# A minibinder against the helical face of a winged helix protein

A phenylalanine sits among the glutamates and arginines on one helical face of a winged helix DNA-binding protein from Lichenicoccus roseus. That face is the target of a 66-residue minibinder. Nothing here has been made or assayed, so all structures and binding effects are predictions.

Target sequence: MCGDSIGMVEFGRRMSRLGAGWRREVDLELRHFGLTEATWRPILMLGQMEAPARQTDLARALDIESTSLVRLLDRLEQGGLIERVGDVLDRRSKRISVTPAGANLYRQVYAVCEAVGTRVLAAVSEDERRLCASIFDRIERAMLQRPADDAPDDRQRS

Starting binder: MTDFERLVREINRRARRAARVARRGGEEAVAEELAAAARVLSPEDFGIFSVLFFVYYRRGYGDDDD

In silico complex, binder last:
Amino acid sequence: MCGDSIGMVEFGRRMSRLGAGWRREVDLELRHFGLTEATWRPILMLGQMEAPARQTDLARALDIESTSLVRLLDRLEQGGLIERVGDVLDRRSKRISVTPAGANLYRQVYAVCEAVGTRVLAAVSEDERRLCASIFDRIERAMLQRPADDAPDDRQRS
Amino acid sequence: MTDFERLVREINRRARRAARVARRGGEEAVAEELAAAARVLSPEDFGIFSVLFFVYYRRGYGDDDD
């Protein structure tokens, strides 16, 4: 296993470990504020999504089953961090908004993520981060798009 | 980048500097740095500052040049 070249399997393994490591670093800092992953992760995701968010979109963002999300949302709503609203036009579709308390928590969670990123990325230049973001976008598109099916819509350019 | 994200980046720089000063000066310096930030920042922005400040203060975050 040479450190000078990277194969496809090792690349994927590094991505997985970095993602898990980043999440662990954030969680460790947020524990000092009395938060758990069950609270800060959904709040972080909701704050970055267009409000009000669809339940199914949140479940996908958290990589959990929709049935698991229901229990999580009950706890968040009981804690006053979110509210669930019915879609007037589609009663089977549930939407989620953060409350003022949830928005305040989002700001705090975001700040911790910024501080962690500042430390972890200290040796990575802004140009390198920009390049990585471009690479991540391409990888994400390949995994989610399955999905190049939507490419033809480019011809409908506004 | 949103206005909020830009704001956090700006406050982040202030918080790093303040935490560095406070680590050198002990608990009295902590109180001084928090008070100074509170005089300049809105209550909302101070909330962000405080979170960042204590993360850096606890960690002994590196003082490398920005």

The phenylalanine is the target's Phe33, in a stretch that also presents Glu25, Glu29 and His32. The rest of the site runs from Asn104 to Arg119. In the starting model, the binder's first helix lays Phe4 and Val8 against the target's Tyr110. Its third helix brings Val51 and Val55 to Phe33, and Arg58 and Arg59 to Glu29.

Each mutant is made from the running best and compared with it, and its mutations are carried forward only if it takes that place.

## The two contact helices and the following loop

V8L+N12R+V51G+R58L is a far poorer predicted binder than the starting design and has no reliable docked position. Gly51 removes the side chain that lay against the target's Phe33, Gln108 and Ala111, while Leu58 cannot form a salt bridge to Glu29. Either loss could matter, as could the added bulk at binder positions 8 and 12.

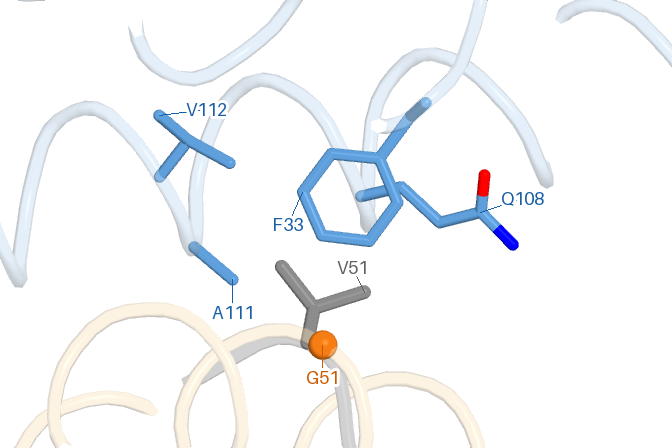
V51G laid onto the earlier design's pose near target Phe33, Gln108, Ala111 and Val112, with the old side chain gray, the new one orange and target residues blue. Only one of the repeated predictions is pictured each time, with dashes for its possible hydrogen bonds; the description keeps to bonds found in a majority of the models.

With D3A+I11L+Y61V, the modelled interaction gets stronger, and this mutant becomes the running best. Binder positions 3 and 11 make no lasting target contact before or after, and Val61 gives up the tyrosine's packing and backbone hydrogen bonds at the target's Thr118 and Arg119. The contacts do not explain the gain.

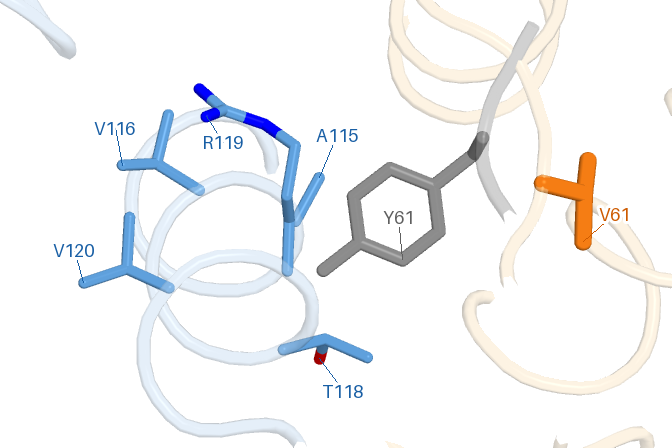
Y61V beside target Ala115, Thr118 and Arg119.

The predicted effect of F4H+I48V+R59H is strongly negative, leaving the binder's placement uncertain. Phe4 had rested on the target's Tyr106, Arg107 and Tyr110, and Arg59 had paired with Glu25 and Glu29. Histidine is smaller and more polar than phenylalanine, and usually uncharged, so it may serve neither role. Val48 trims a side chain that only grazed the target.

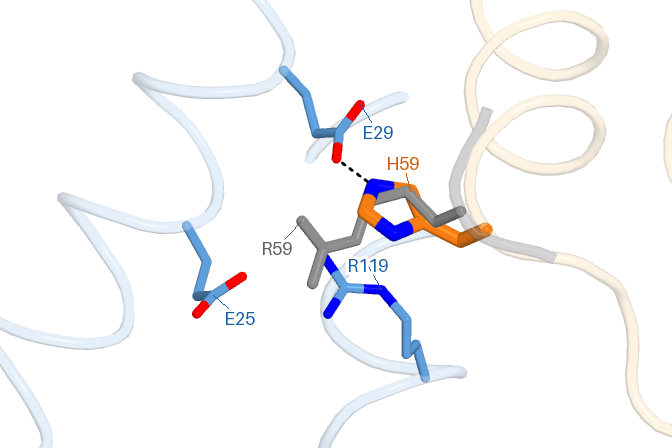
R59H with target Glu25, Glu29 and Arg119.

N12M+V61Y is expected to be a stronger binder and takes over as the running best. Met12 trades the asparagine's hydrogen bond to target Thr118 for packing on Ala115, while staying against Glu114. A flexible nonpolar chain plausibly suits this surface, though the restored Tyr61, without a steady contact here, may also contribute. Elsewhere, binder Val8, Val51 and Phe54 gain target Ala111, Val112 and Phe33, respectively. Binder Phe4 leaves Tyr106, Arg16 leaves Thr118, and Glu44 loses its salt bridge to Arg107.

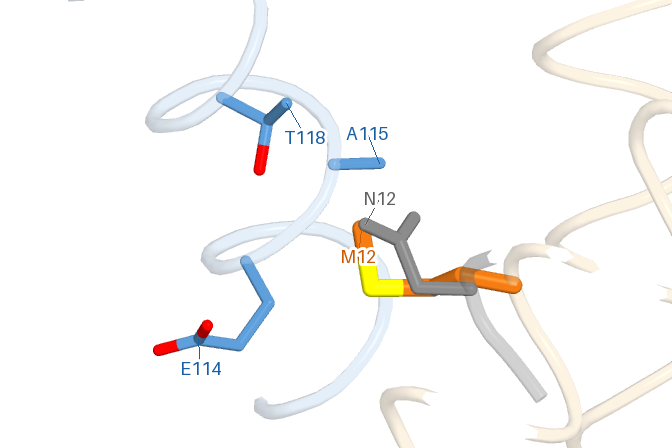
N12M with target Glu114, Ala115 and Thr118.

V8A+R59Y makes the modelled interaction much weaker, with no dependable pose. Alanine probably leaves a gap where Val8 met the target's Tyr110, Ala111 and Glu114, and tyrosine lacks the charge that paired Arg59 with target Glu29.

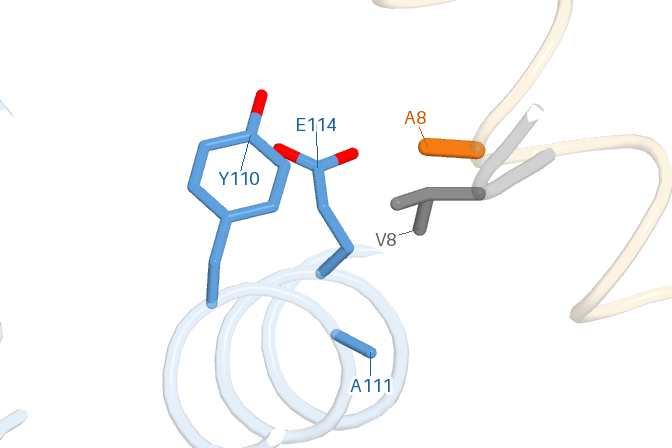
V8A laid onto the earlier design's pose, near target Tyr110, Ala111 and Glu114.

F4N+M12T+V51T+R58N is also a far poorer predicted binder, and the model cannot place it with confidence. Polar side chains replace the binder's Phe4, Met12 and Val51. Threonine resembles valine in shape, but would bring a hydroxyl against the target's Phe33 and Val112. Asn58 also forfeits the salt bridge to Glu29, so no single cause can be assigned.

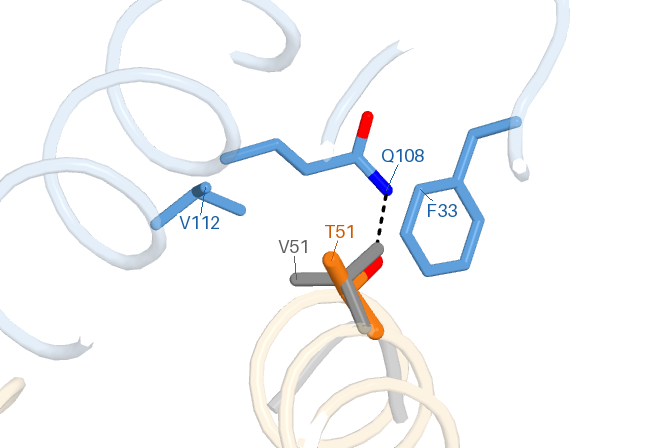
V51T with target Phe33, Gln108 and Val112.

For M12F+R58Q, the predicted effect is strongly negative, and the docking is again unresolved. A rigid ring may fit the target's Glu114 and Ala115 less readily than methionine does. Glutamine can still form hydrogen bonds, but lacks the charge and reach with which Arg58 engaged target Glu29 and His32.

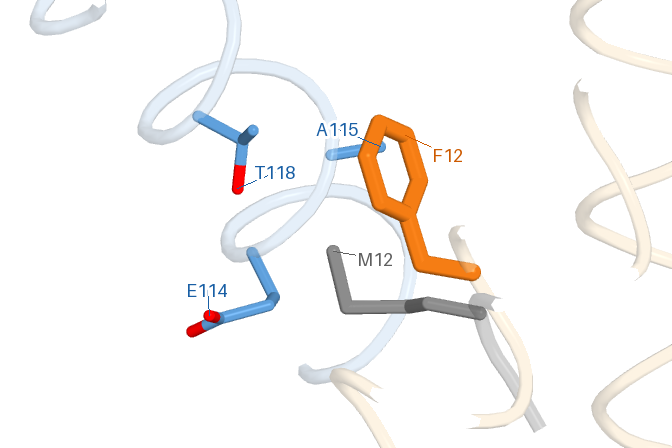
M12F with target Glu114, Ala115 and Thr118.

## The third helix and its polar neighbours

L7F+E44D+G47A+V51L is expected to be a weaker binder. Leu51 keeps the valine's target partners, Phe33, Gln108 and Val112, and Ala47 brushes Gln108 as glycine did. Binder Phe7 and Asp44 lose faint contacts with target Arg107, while Ile48 gains one with Gln108. These modest differences offer no clear explanation.

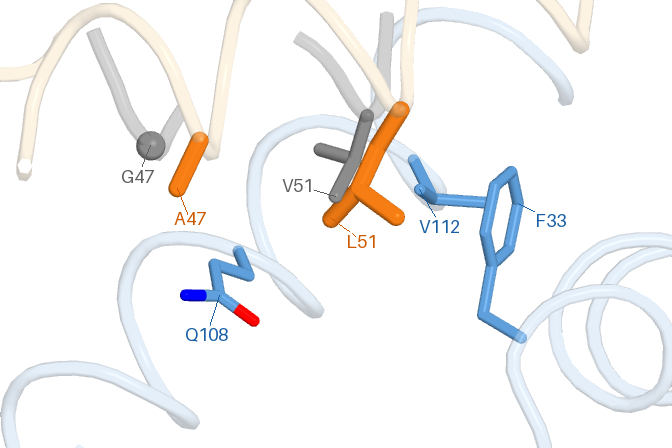
V51L and G47A with target Phe33, Gln108 and Val112.

A18S+A31E+G47D+S50R has a positive predicted effect and becomes the running best. Where Gly47 only skimmed the target's Gln108, Asp47 packs against it and hydrogen bonds to Asn104, whose amide is a natural donor for a carboxylate. Arg50 lightly touches target Phe33, binder Ser18 and Glu31 have no steady target contact, and Arg59 stops packing on target Arg119. Asp47 is the most visible candidate for the gain, but it is not tested alone.

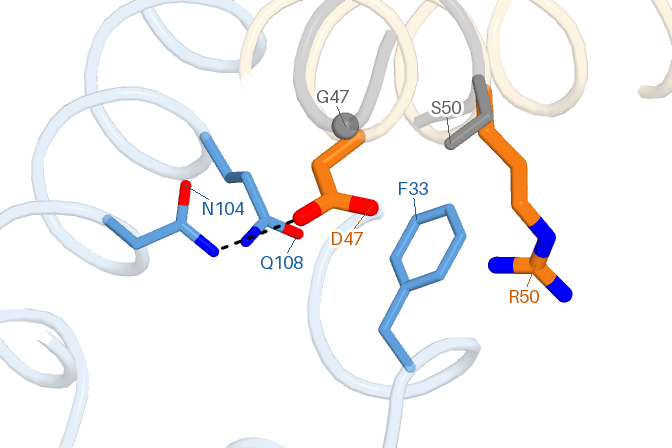
G47D and S50R with target Phe33, Asn104 and Gln108.

With E44R+R58K+R59M, the modelled interaction gets much weaker. The pose shifts and both binder positions 58 and 59 lose their salt bridges to target Glu29. Lys58 keeps only the packing on His32, suggesting that positive charge alone does not reproduce arginine's geometry. Arg44 puts a like charge beside target Arg107. The binder's Tyr61, which hydrogen bonds to target Arg119 in the running best, loses that bond.

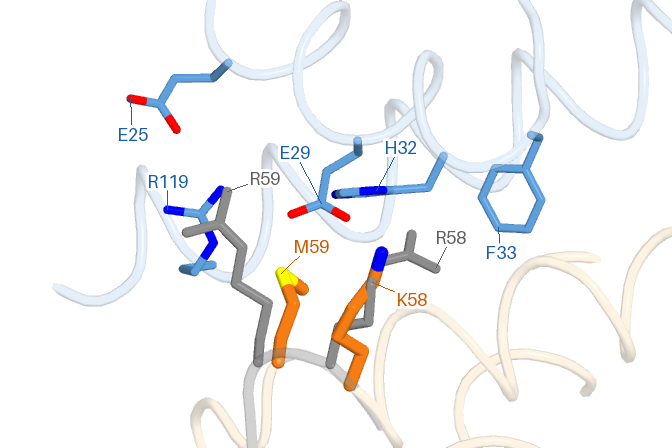
R59M and R58K with target Glu25, Glu29, His32, Phe33 and Arg119.

E5F+E44F is a much poorer predicted binder. Both glutamates had only glancing contacts, whereas Phe5 packs on the target's Glu114 and Phe44 on Asn104. Meanwhile, binder Tyr56 leaves Ala115 and Tyr61 loses its hydrogen bond to Arg119. Large rings against polar rim residues may disturb the fit elsewhere.

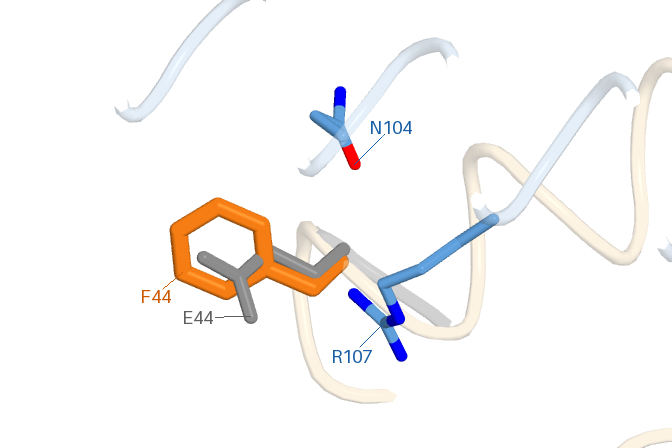
E44F with target Asn104 and Arg107.

The predicted effect of I48K+Y56I is sharply negative, and no trustworthy complex emerges. Ile48 had packed on the target's Arg107, where a lysine risks charge repulsion. Ile56 is shorter than the tyrosine it replaces and may not reach target Ala115.

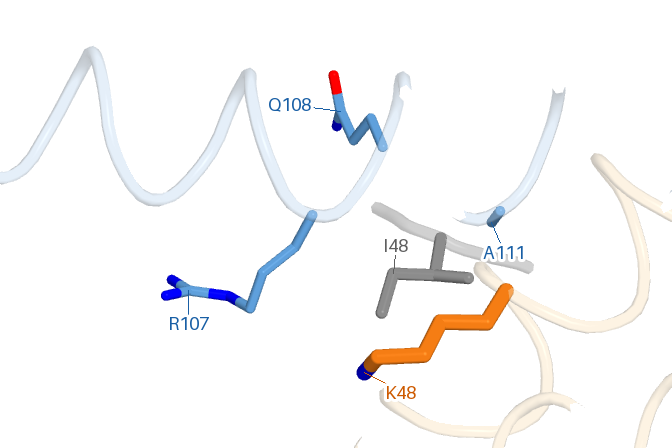
I48K with target Arg107, Gln108 and Ala111.

D47N+V51R+R58Y+R59N is expected to be a far weaker binder. Asn47 retains only faint contact with the target's Asn104 and Gln108. Arg51 still meets Phe33 and adds a hydrogen bond to Gln108, but loses Val112. Tyr58 has no lasting partner, and Asn59 offers target Glu29 a neutral hydrogen bond. The new bonds appear not to repay the lost salt bridges and nonpolar packing.

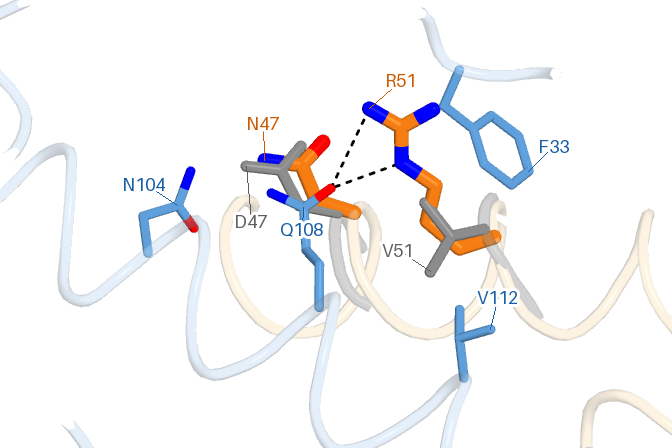
V51R and D47N with target Phe33, Asn104, Gln108 and Val112.

I48W+R59Q greatly weakens the modelled interaction, leaving no credible pose. Tryptophan may be too large for the place Ile48 holds against target Arg107. Gln59 would remove a like-charge approach to target Arg119, but also the salt bridge to Glu29.

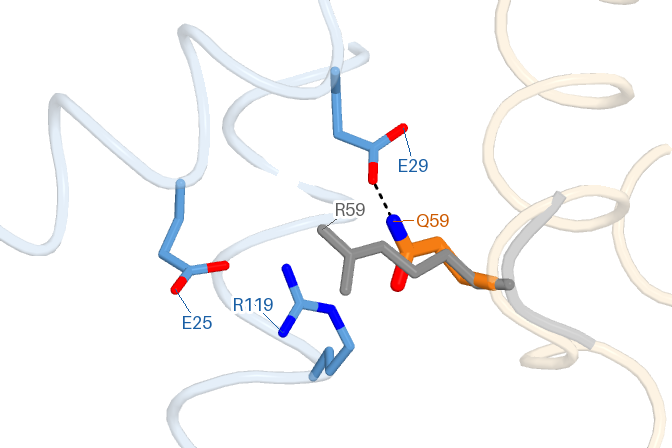
R59Q with target Glu25, Glu29 and Arg119.

## The packing surface along the target's 104–119 stretch

F4Q+E5I+R59H is a poorer predicted binder. Gln4 stays on the target's Tyr110 but loses Arg107, and Ile5 grazes Tyr110 as glutamate did. His59 packs on target Glu29 and hydrogen bonds to it in place of the salt bridge. Binder Val55 and Tyr56 also come away from Val112 and Ala115, suggesting a generally looser fit.

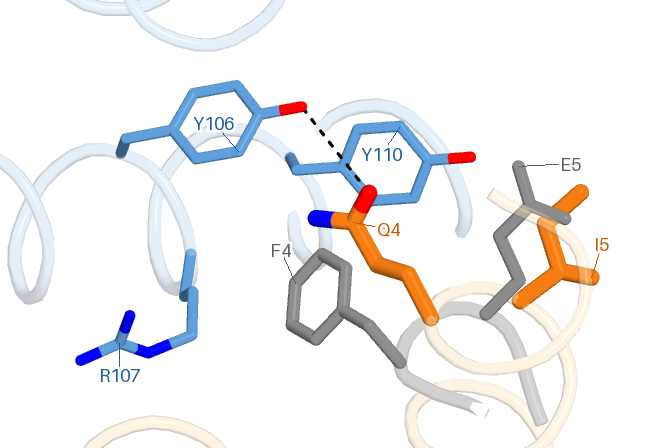
F4Q and E5I with target Tyr106, Arg107 and Tyr110.

Under F4H+M12F, the modelled interaction gets far weaker. His4 keeps target Arg107 but loses Tyr110. Phe12 touches Glu114 and Ala115 just as methionine did, yet binder Tyr56 loses Ala115, perhaps crowded out by the ring. This decline comes with both Arg58 and Arg59 retained, so they alone do not appear sufficient.

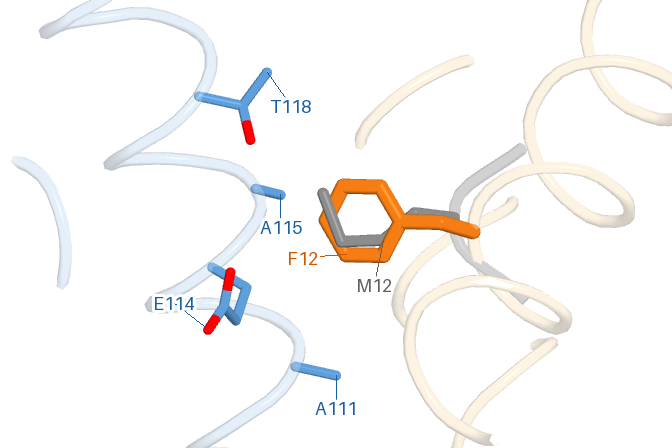
M12F with target Ala111, Glu114, Ala115 and Thr118.

I48L+F54R has a negative predicted effect. Leu48 extends its packing from target Arg107 to Gln108 and Ala111, and Arg54 lies on Phe33 as the phenylalanine did. However, binder Asp47 loses both Asn104 and Gln108, and Val51 loses Val112. Leucine's different branching may gain contact at its neighbours' expense, although the loss of the aromatic ring at position 54 could matter too.

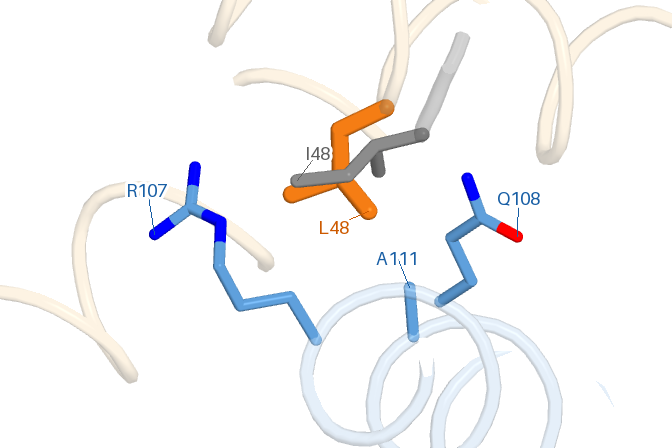
I48L with target Arg107, Gln108 and Ala111.

E44R+L52E+Y56S+R58L is expected to be a much weaker binder, with no well-defined placement. Glu52 would put a carboxylate where leucine covered the target's Ala111, and Ser56 is probably too short to cover Ala115. Leu58 abandons the salt bridge to target Glu29, and Arg44 again risks repulsion from Arg107.

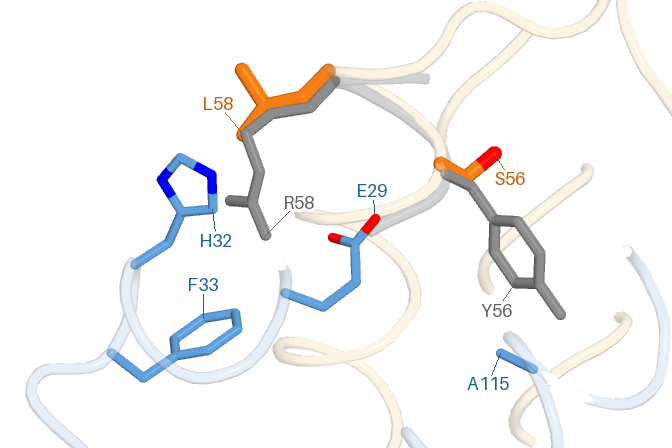
R58L and Y56S laid onto the earlier design's pose, near target Glu29, His32, Phe33 and Ala115.

E5D+I48D+V51L+L52Q has a large negative predicted effect, and its pose is uncertain. Asp48 and Gln52 replace nonpolar side chains that packed on the target's Arg107 and Ala111. Aspartate could in principle pair with Arg107, but burying polar groups here probably costs more than it returns. The shorter Asp5 and larger Leu51 cannot be judged separately.

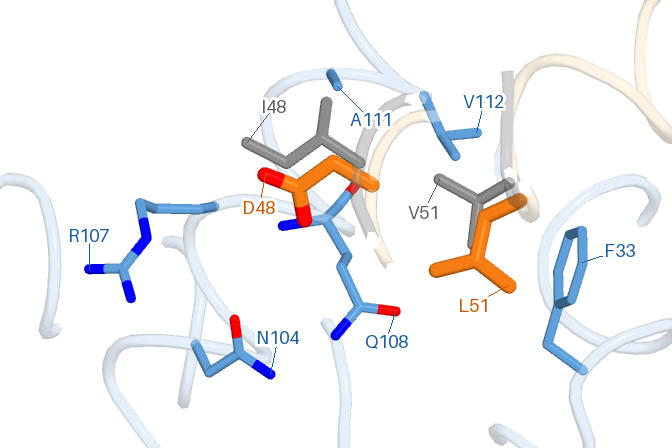
V51L and I48D laid onto the earlier design's pose, near target Phe33, Asn104, Arg107, Gln108, Ala111 and Val112.

## The whole interface

The overall best design carries D3A+I11L+N12M+A18S+A31E+G47D+S50R, with position 61 back to tyrosine. It is a far better predicted binder than the start, and its interface is modelled with confidence.

Final binder: MTAFERLVRELMRRARRSARVARRGGEEAVEEELAAAARVLSPEDFDIFRVLFFVYYRRGYGDDDD

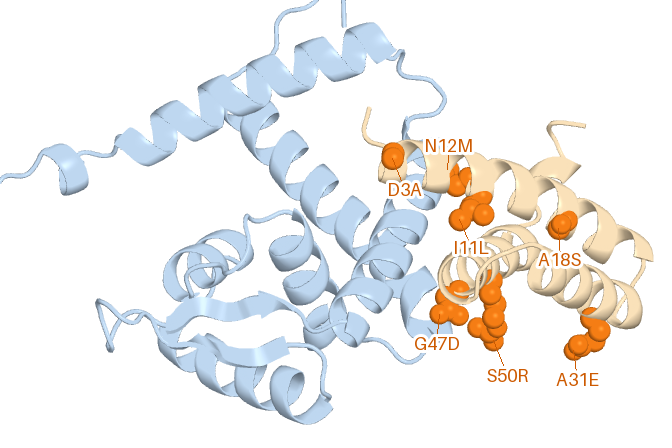
The whole final complex, with the target pale blue, the binder pale orange and side chains that differ from the start as orange spheres.

Since every mutant combines mutations, the preferences at single positions are inferences. On the binder's first helix, the predictions favor phenylalanine at position 4 against the target's Arg107 and Tyr110, valine at 8 against Tyr110, Ala111 and Glu114, and flexible methionine at 12 against Glu114 and Ala115.

On the third helix, they favor a nonpolar core. Binder Ile48 rests on target Arg107, Val51 and Phe54 on Phe33, Leu52 on Ala111, Val55 on Val112 and Tyr56 on Ala115. Polar groups suit the edges, with binder Asp47 at target Asn104, and arginines at both 58 and 59 paired with Glu29. Binder Tyr61 reaches target Arg119 but appears less essential.

The predictions disfavor replacing either of those arginines, shrinking the core or making it polar, placing positive charge next to the target's Arg107, and adding bulky rings at binder positions 5, 12, 44 or 48.